Engineer: What surface of the target does this antibody Fv cover? The target is a helix-turn-helix DNA binding domain protein from Omegavirus.

Target sequence: MSLTDRLAARRQYATLSNNGCATCKWLATRSNQERADIDAWIDAGLSLTPLHEECVAEGLPVGLSAFTGHVRKCHKR

Starting design: VH: EVQLVQSGAEVKKPGESLRISCKGSGYTSPNDFIEWVRQMPGKGLEWMGDIHLDNSITTYSPSFQGHVTISADKSISTAYLQWSSLKASDTAMYYCARDMVRIGRILEYWGQGTLVTVSS VL: DIVMTQTPLSLPVTPGEPASISCKSSQSLLNEYQGRNQLTWYLQKPGQSPQLLIYWASNRASGVPDRFSGSGSGTDFTLKISRVEAEDVGVYYCQNTFSDPDTFGQGTKLEIK

In silico complex, binder last:
Amino acid sequence: MSLTDRLAARRQYATLSNNGCATCKWLATRSNQERADIDAWIDAGLSLTPLHEECVAEGLPVGLSAFTGHVRKCHKR
Amino acid sequence: EVQLVQSGAEVKKPGESLRISCKGSGYTSPNDFIEWVRQMPGKGLEWMGDIHLDNSITTYSPSFQGHVTISADKSISTAYLQWSSLKASDTAMYYCARDMVRIGRILEYWGQGTLVTVSS
Amino acid sequence: DIVMTQTPLSLPVTPGEPASISCKSSQSLLNEYQGRNQLTWYLQKPGQSPQLLIYWASNRASGVPDRFSGSGSGTDFTLKISRVEAEDVGVYYCQNTFSDPDTFGQGTKLEIK
Repeated sequence: MSLTDRLAARRQYATLSNNGCATCKWLATRSNQERADIDAWIDAGLSLTPLHEECVAEGLPVGLSAFTGHVRKCHKR
Repeated sequence: EVQLVQSGAEVKKPGESLRISCKGSGYTSPNDFIEWVRQMPGKGLEWMGDIHLDNSITTYSPSFQGHVTISADKSISTAYLQWSSLKASDTAMYYCARDMVRIGRILEYWGQGTLVTVSS
Repeated sequence: DIVMTQTPLSLPVTPGEPASISCKSSQSLLNEYQGRNQLTWYLQKPGQSPQLLIYWASNRASGVPDRFSGSGSGTDFTLKISRVEAEDVGVYYCQNTFSDPDTFGQGTKLEIK
């Protein structure tokens, strides 16, 4: 991923409203395929810990507790 | 069919400890949440907190933080609500509800309630 | 904490007539990233556990008759029953499902008069 691509993603995130959960805000910057892959992991009943680790590696700015809270309130089929 | 079965009614005295349970059966997943709701006699619903069954991460309403403990045993699909020292004001109906992450519904399944009576 | 205010608190209705219940939150419940108002409605019939009616302000839960509808956005929400039936008696609650704590409204008791 180029520097230009990374800066564009950070600019997109910075211009989004803070009126919502931080995980939802981060997901809005992801591709449709990435969101679908995350949803499929959760729907399969797989552990949230390794999913969260992979999302943090991709720039998710929250800890496991906030990520778990997002799953409760916002995750759906 | 998903069912939530709560432990039976309790009659206790102030100062006693108590743990009540909420066991899921039928279709269950450790990736679901169990939420606890209090209803004092003649009053409305109060959200107490929740627990993720797989990782045991809990969230408490500030009104209940430090007053109750929510815990879980994912090996038997069971969540618990406990007090170290009951007060008369803890007299209420306590419901658990299951947030079925896979079906995207909030609190679709509720237990039958556990009546806790605390009196001298 | 988000305060949820329901009006009216008591709602006597003649069978076959419409009913409307207001729920107002002290903060917006709009999740702008998902485009969803995270407001949930429940019915607690006499002697029963609560049951889910409406999620995300306007989505009917499975098995809920289409005479129930939810609407509203931000801080102002409404539950409507197009024609009240005897089985609709009970206490209706709105709940903030946007942010912790997931506070409930005070409840609206619907009665047949």

Analyst: It covers several helices, neighbouring loops and the C-terminal tail. All structures and binding outcomes here are computed, not measured. Numbering is sequential along each chain. Binder residues carry VH or VL, and unlabelled residues are the target's.

Engineer: Would ordering VH H52N with VH G104E give me a better binder?

Analyst: No, a far worse one is predicted. VH H52 in CDR-H2 rests against L48 and T68, while VH G104 in CDR-H3 grazes R77. The mutant cannot be placed reliably, so its contacts offer no explanation.

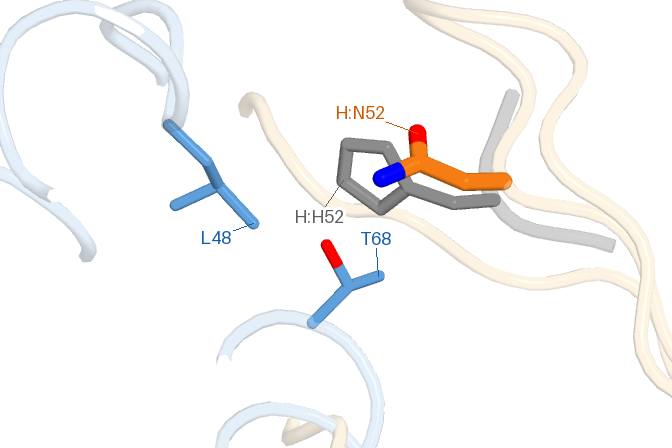
VH H52N overlaid on the earlier pose near L48 and T68, with the old side chain gray, the new orange and target residues blue. Throughout, dashed lines are the polar contacts of just the one model drawn; the text counts only contacts that most of the models share.

Engineer: How does the mutant with VH D50E, VH V101A and VH I103V compare in affinity?

Analyst: It closely matches the working design in the predictions. At VH 50 in CDR-H2, either acid forms a salt bridge with R72. In CDR-H3, alanine exchanges packing on H75 for glancing contacts, and VH 103 brushes K76 instead of R77. These mutations are not kept.

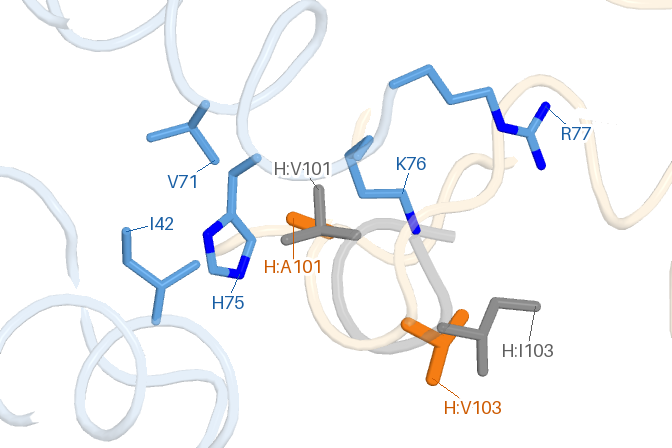
VH V101A and VH I103V with target I42, V71, H75, K76 and R77.

Engineer: Does combining VH T28I, VH I106V and VL Y55N outperform the working design?

Analyst: Yes, it is predicted to, and it becomes the working design. The positions lie in CDR-H1, CDR-H3 and the VL framework, respectively. None touches the target consistently before or after, so contacts don't explain the gain.

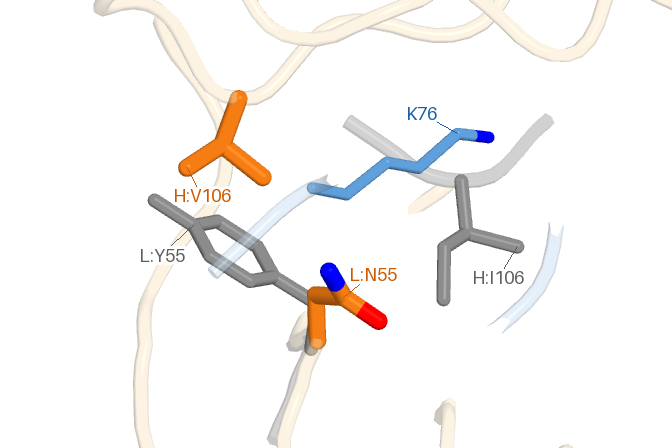
VH I106V and VL Y55N near target K76, with the old binder overlaid on the new pose.

Engineer: Would VL D100N give me a better binder than I have now?

Analyst: No, an equivalent one is expected, so the aspartate stays. This CDR-L3 residue trades salt bridges with R72 and K73 for a hydrogen bond to R72. New contacts from VH E35 to R72 and the VL T97 backbone to K73 may compensate.

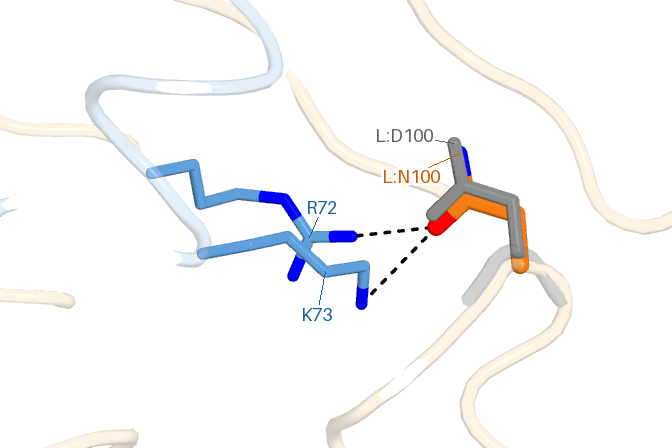
VL D100N with target R72 and K73.

Engineer: How do VH D99E, VL Y33R and VL R36K together compare with the working design?

Analyst: They fall far short in predicted affinity. VH 99 in CDR-H3 pairs with R77 instead of R72 and K76. In CDR-L1, arginine loses the tyrosine's packing on C24 and K25, while VL 36 still skims the tail. The salt bridge from VL D102 to R72 also goes, and no single mutation can be blamed.

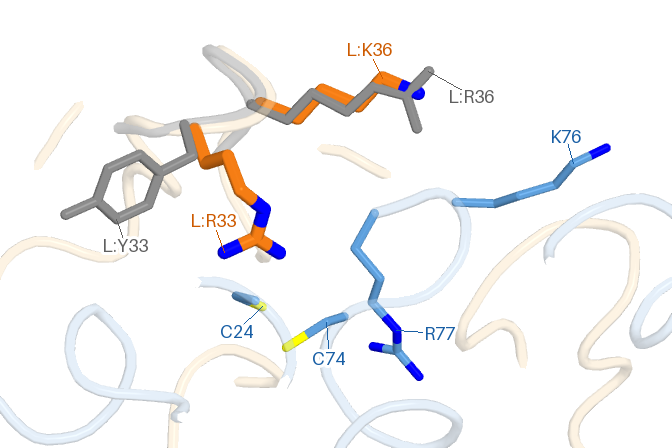
VL Y33R and VL R36K near target C24, C74, K76 and R77, with the old binder overlaid on the new pose.

Engineer: Does VH P30N bind better than the working design?

Analyst: No, they are predicted to perform alike, and proline stays. In CDR-H1, packing against G45 gives way to a hydrogen bond with its backbone, apparently an even exchange.

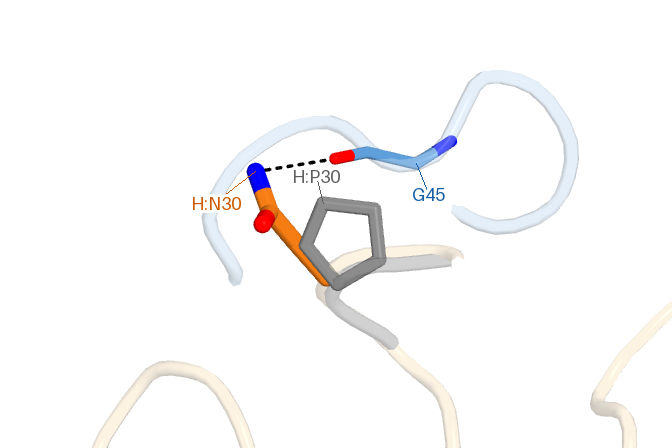
VH P30N with target G45.

Engineer: Would ordering VL S99Y, VL D100V and VL D102S get me a better binder?

Analyst: No, a much worse one, by prediction. Both CDR-L3 acids lose their salt bridges with R72 and K73, and their replacements make no lasting contact. The tyrosine only brushes N19 and G20, where serine grazed K73. Removing both charges beside this basic pair is a likely cause, though it isn't isolated.

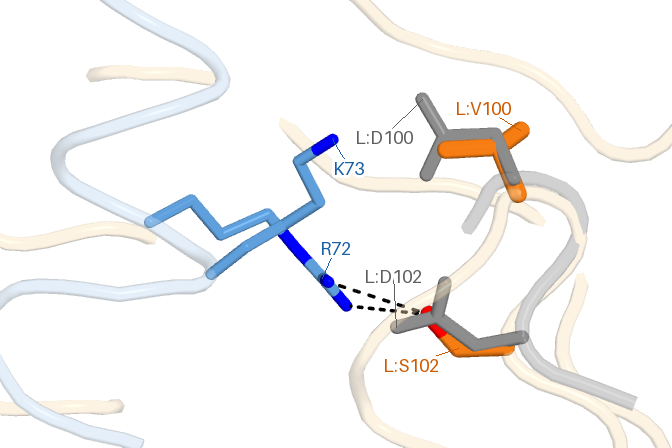
VL D100V and VL D102S with target R72 and K73.

Engineer: How does VH D99E alone compare in affinity?

Analyst: It is predicted to fall short of the working design. Aspartate bridges both R72 and K76, whereas glutamate lies against R72 and pairs only with it. The charge is unchanged, so the extra length probably fits poorly.

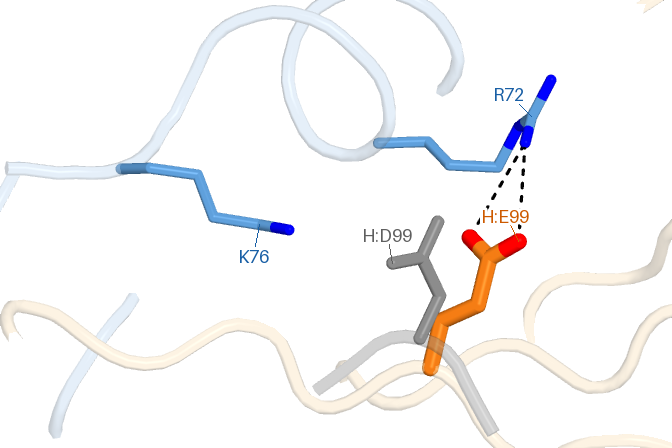
VH D99E with target R72 and K76.

Engineer: Does the mutant with VH F33W, VH M100L and VL E32S outperform the working design?

Analyst: No, its computed binding is far weaker. In CDR-H1, tryptophan keeps phenylalanine's contacts with T68, V71 and R72 and adds L48. VH 100 in CDR-H3 has no stable contact either way, and VL 32 in CDR-L1 gains only a faint touch on N19. These contacts don't explain the drop.

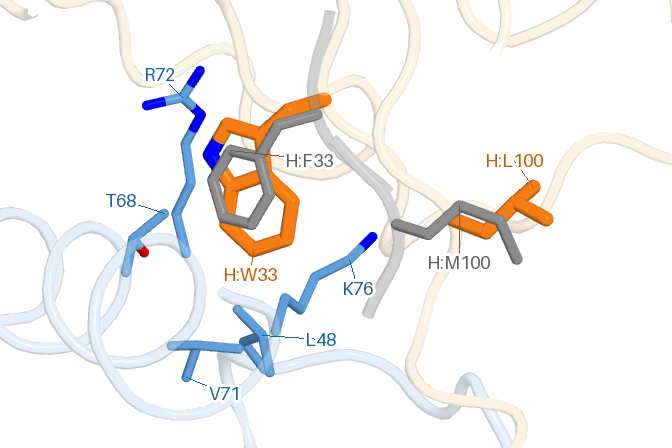
VH F33W and VH M100L with target L48, T68, V71, R72 and K76.

Engineer: Would VL N31S give me a better binder?

Analyst: Yes, a better one is predicted, and it becomes the working design. The CDR-L1 asparagine only grazes C24 and C74, while the smaller serine hydrogen-bonds to N18. The backbones of VH R102 and VH G104 gain bonds to K76 and R77, although VL D102 loses its bridge to R72. The benefit may come from this wider resettling.

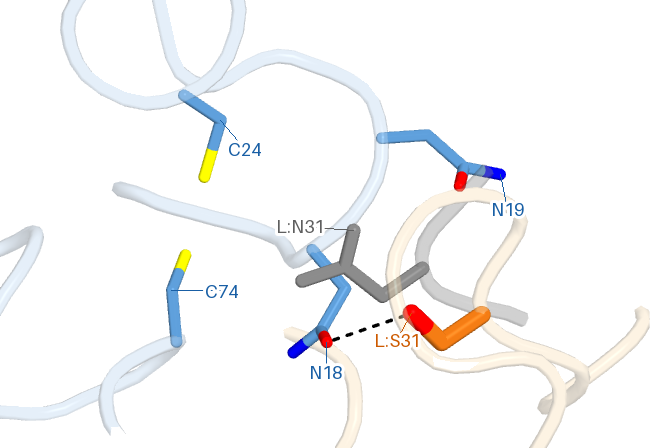
VL N31S with target N18, N19, C24 and C74.

Engineer: How does a mutant with VH F33Y, VL R36P and VL S99W compare with that?

Analyst: It falls far short in predicted binding. In the working design, VH F33 sits on T68, V71 and R72, VL R36 bonds to the backbone of K76 and R77, and VL S99 lies against S17. Proline cannot make those side-chain bonds, but the mutant has no trustworthy pose, so the cause is uncertain.

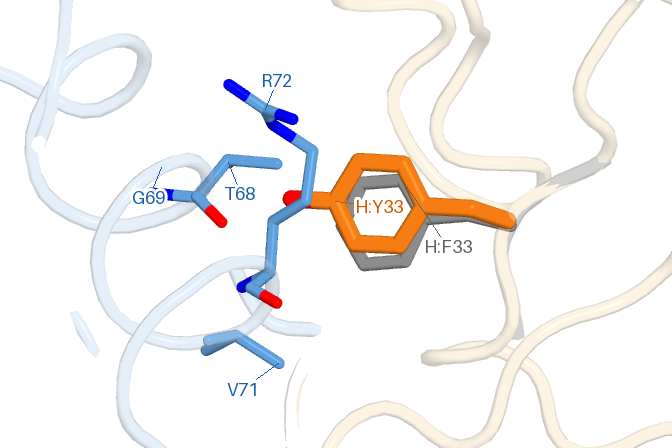
VH F33Y overlaid on the earlier pose near target T68, G69, V71 and R72.

Engineer: Does VH I103L outperform the working design?

Analyst: No, it is predicted to underperform by a wide margin. The residue itself loses only a slight touch on K76. However, VH D99 and VH R102 lose bonds to the tail, and VH R105 comes close to R72 and K73. The changed branching may rearrange CDR-H3 and bring like charges together.

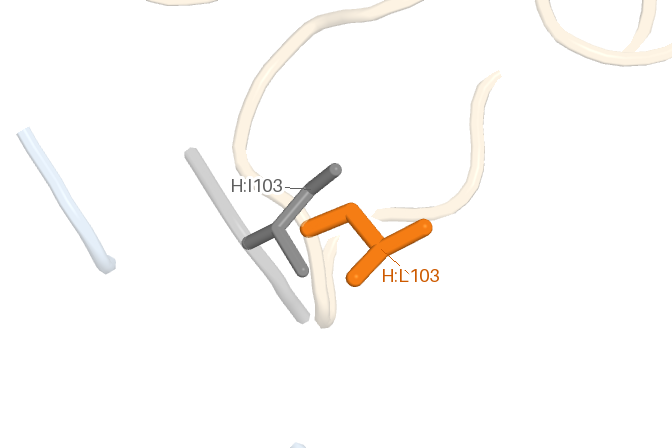
VH I103L, with no target residue near enough to draw.

Engineer: Would ordering VH D54E, VL E32S and VL Y33R improve on what I have?

Analyst: No, a worse binder is expected. In CDR-H2, glutamate turns light contacts into hydrogen bonds with S47 and the L48 backbone. But the CDR-L1 pair gives up N19 and C24, with arginine reaching L16 and R77 instead, and VH R105 again approaches R72. Those changes may outweigh the new bonds.

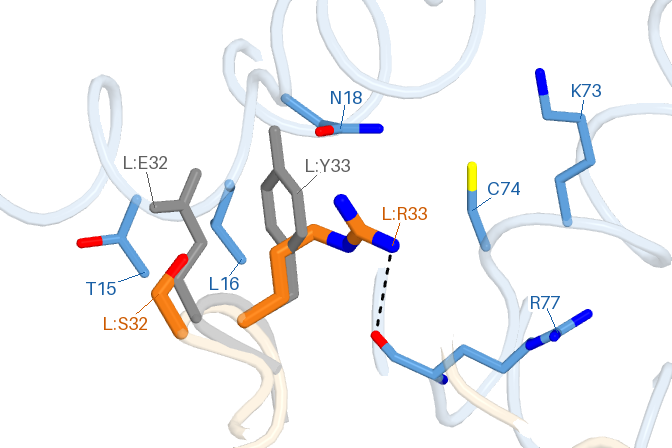
VL Y33R and VL E32S near target T15, L16, N18, K73, C74 and R77, with the old binder overlaid on the new pose.

Engineer: How do VH H52N, VH R102T and VL Q34S together compare in affinity?

Analyst: They are predicted to fall far below the working design. VH 52 keeps T68 but loses L48, and VH 102 keeps D43 but loses its backbone bond to K76. VL 34 in CDR-L1 swaps packing on R77 for a bond to its backbone. Both mutants with VH H52N fare badly, suggesting the ring matters, though neither isolates it.

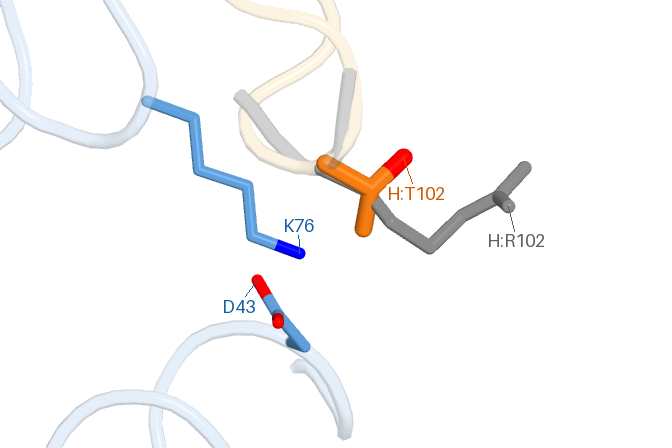
VH R102T with target D43 and K76.

Engineer: Does VL F98L with VL D100N outperform the working design?

Analyst: Yes, in modelled binding it does, and both mutations are kept. In CDR-L3, leucine preserves the backbone bond to N18 and the packing on N18 and N19. Asparagine keeps a backbone bond to L16, adds packing there, and replaces salt bridges to R72 and K73 with hydrogen bonds. VH E35 and VH D99 gain salt bridges with R72. VL D100N alone is neutral on an earlier design, so the gain may depend on the leucine or the changed surroundings.

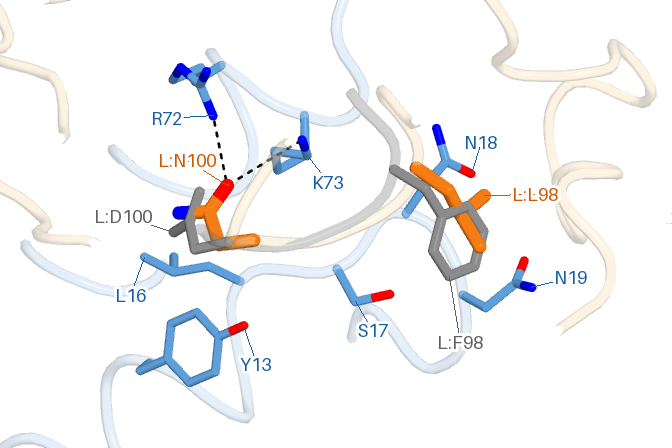
VL D100N and VL F98L with target Y13, L16, S17, N18, N19, R72 and K73.

Engineer: Which design is best overall?

Analyst: The one carrying VH T28I, VH I106V, VL N31S, VL Y55N, VL F98L and VL D100N. It is predicted to bind far better than the start, with a confidently modelled interface.

Final design: VH: EVQLVQSGAEVKKPGESLRISCKGSGYISPNDFIEWVRQMPGKGLEWMGDIHLDNSITTYSPSFQGHVTISADKSISTAYLQWSSLKASDTAMYYCARDMVRIGRVLEYWGQGTLVTVSS VL: DIVMTQTPLSLPVTPGEPASISCKSSQSLLSEYQGRNQLTWYLQKPGQSPQLLINWASNRASGVPDRFSGSGSGTDFTLKISRVEAEDVGVYYCQNTLSNPDTFGQGTKLEIK

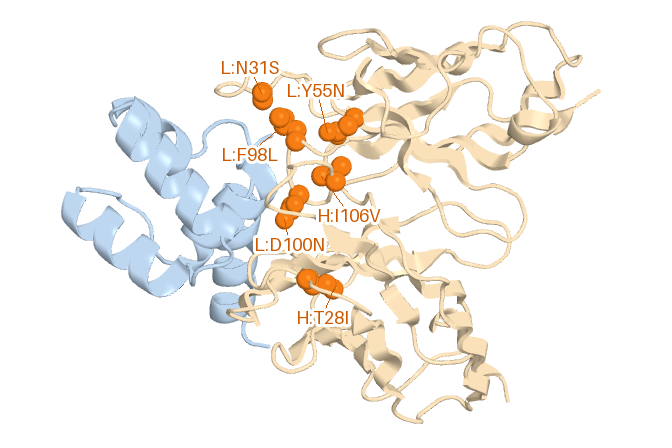
The final complex, with the target pale blue, the binder pale orange and mutated side chains as orange spheres.

Engineer: So what does this target want from a binder?

Analyst: The predictions favor acids around R72, at VH 35, VH 50, VH 99 and VL 102, the last also reaching K73. Aspartate is preferred at VH 99, while VL 100 can be a neutral hydrogen-bonding residue. They favor keeping VH F33, VH H52 and VH I57 against the helical surface around T68. VL Y33 covers C24 and K25, a small polar residue suits VL 31, and backbone bonds tie CDR-L3 to L16 and N18 and CDR-H3 to the tail.

They argue against VH D99E and VH I103L, however conservative those look. With less certainty, since the mutations come in groups, they also disfavor VH H52N, larger rings at VH 33, arginine at VL 33 and removing both CDR-L3 acids.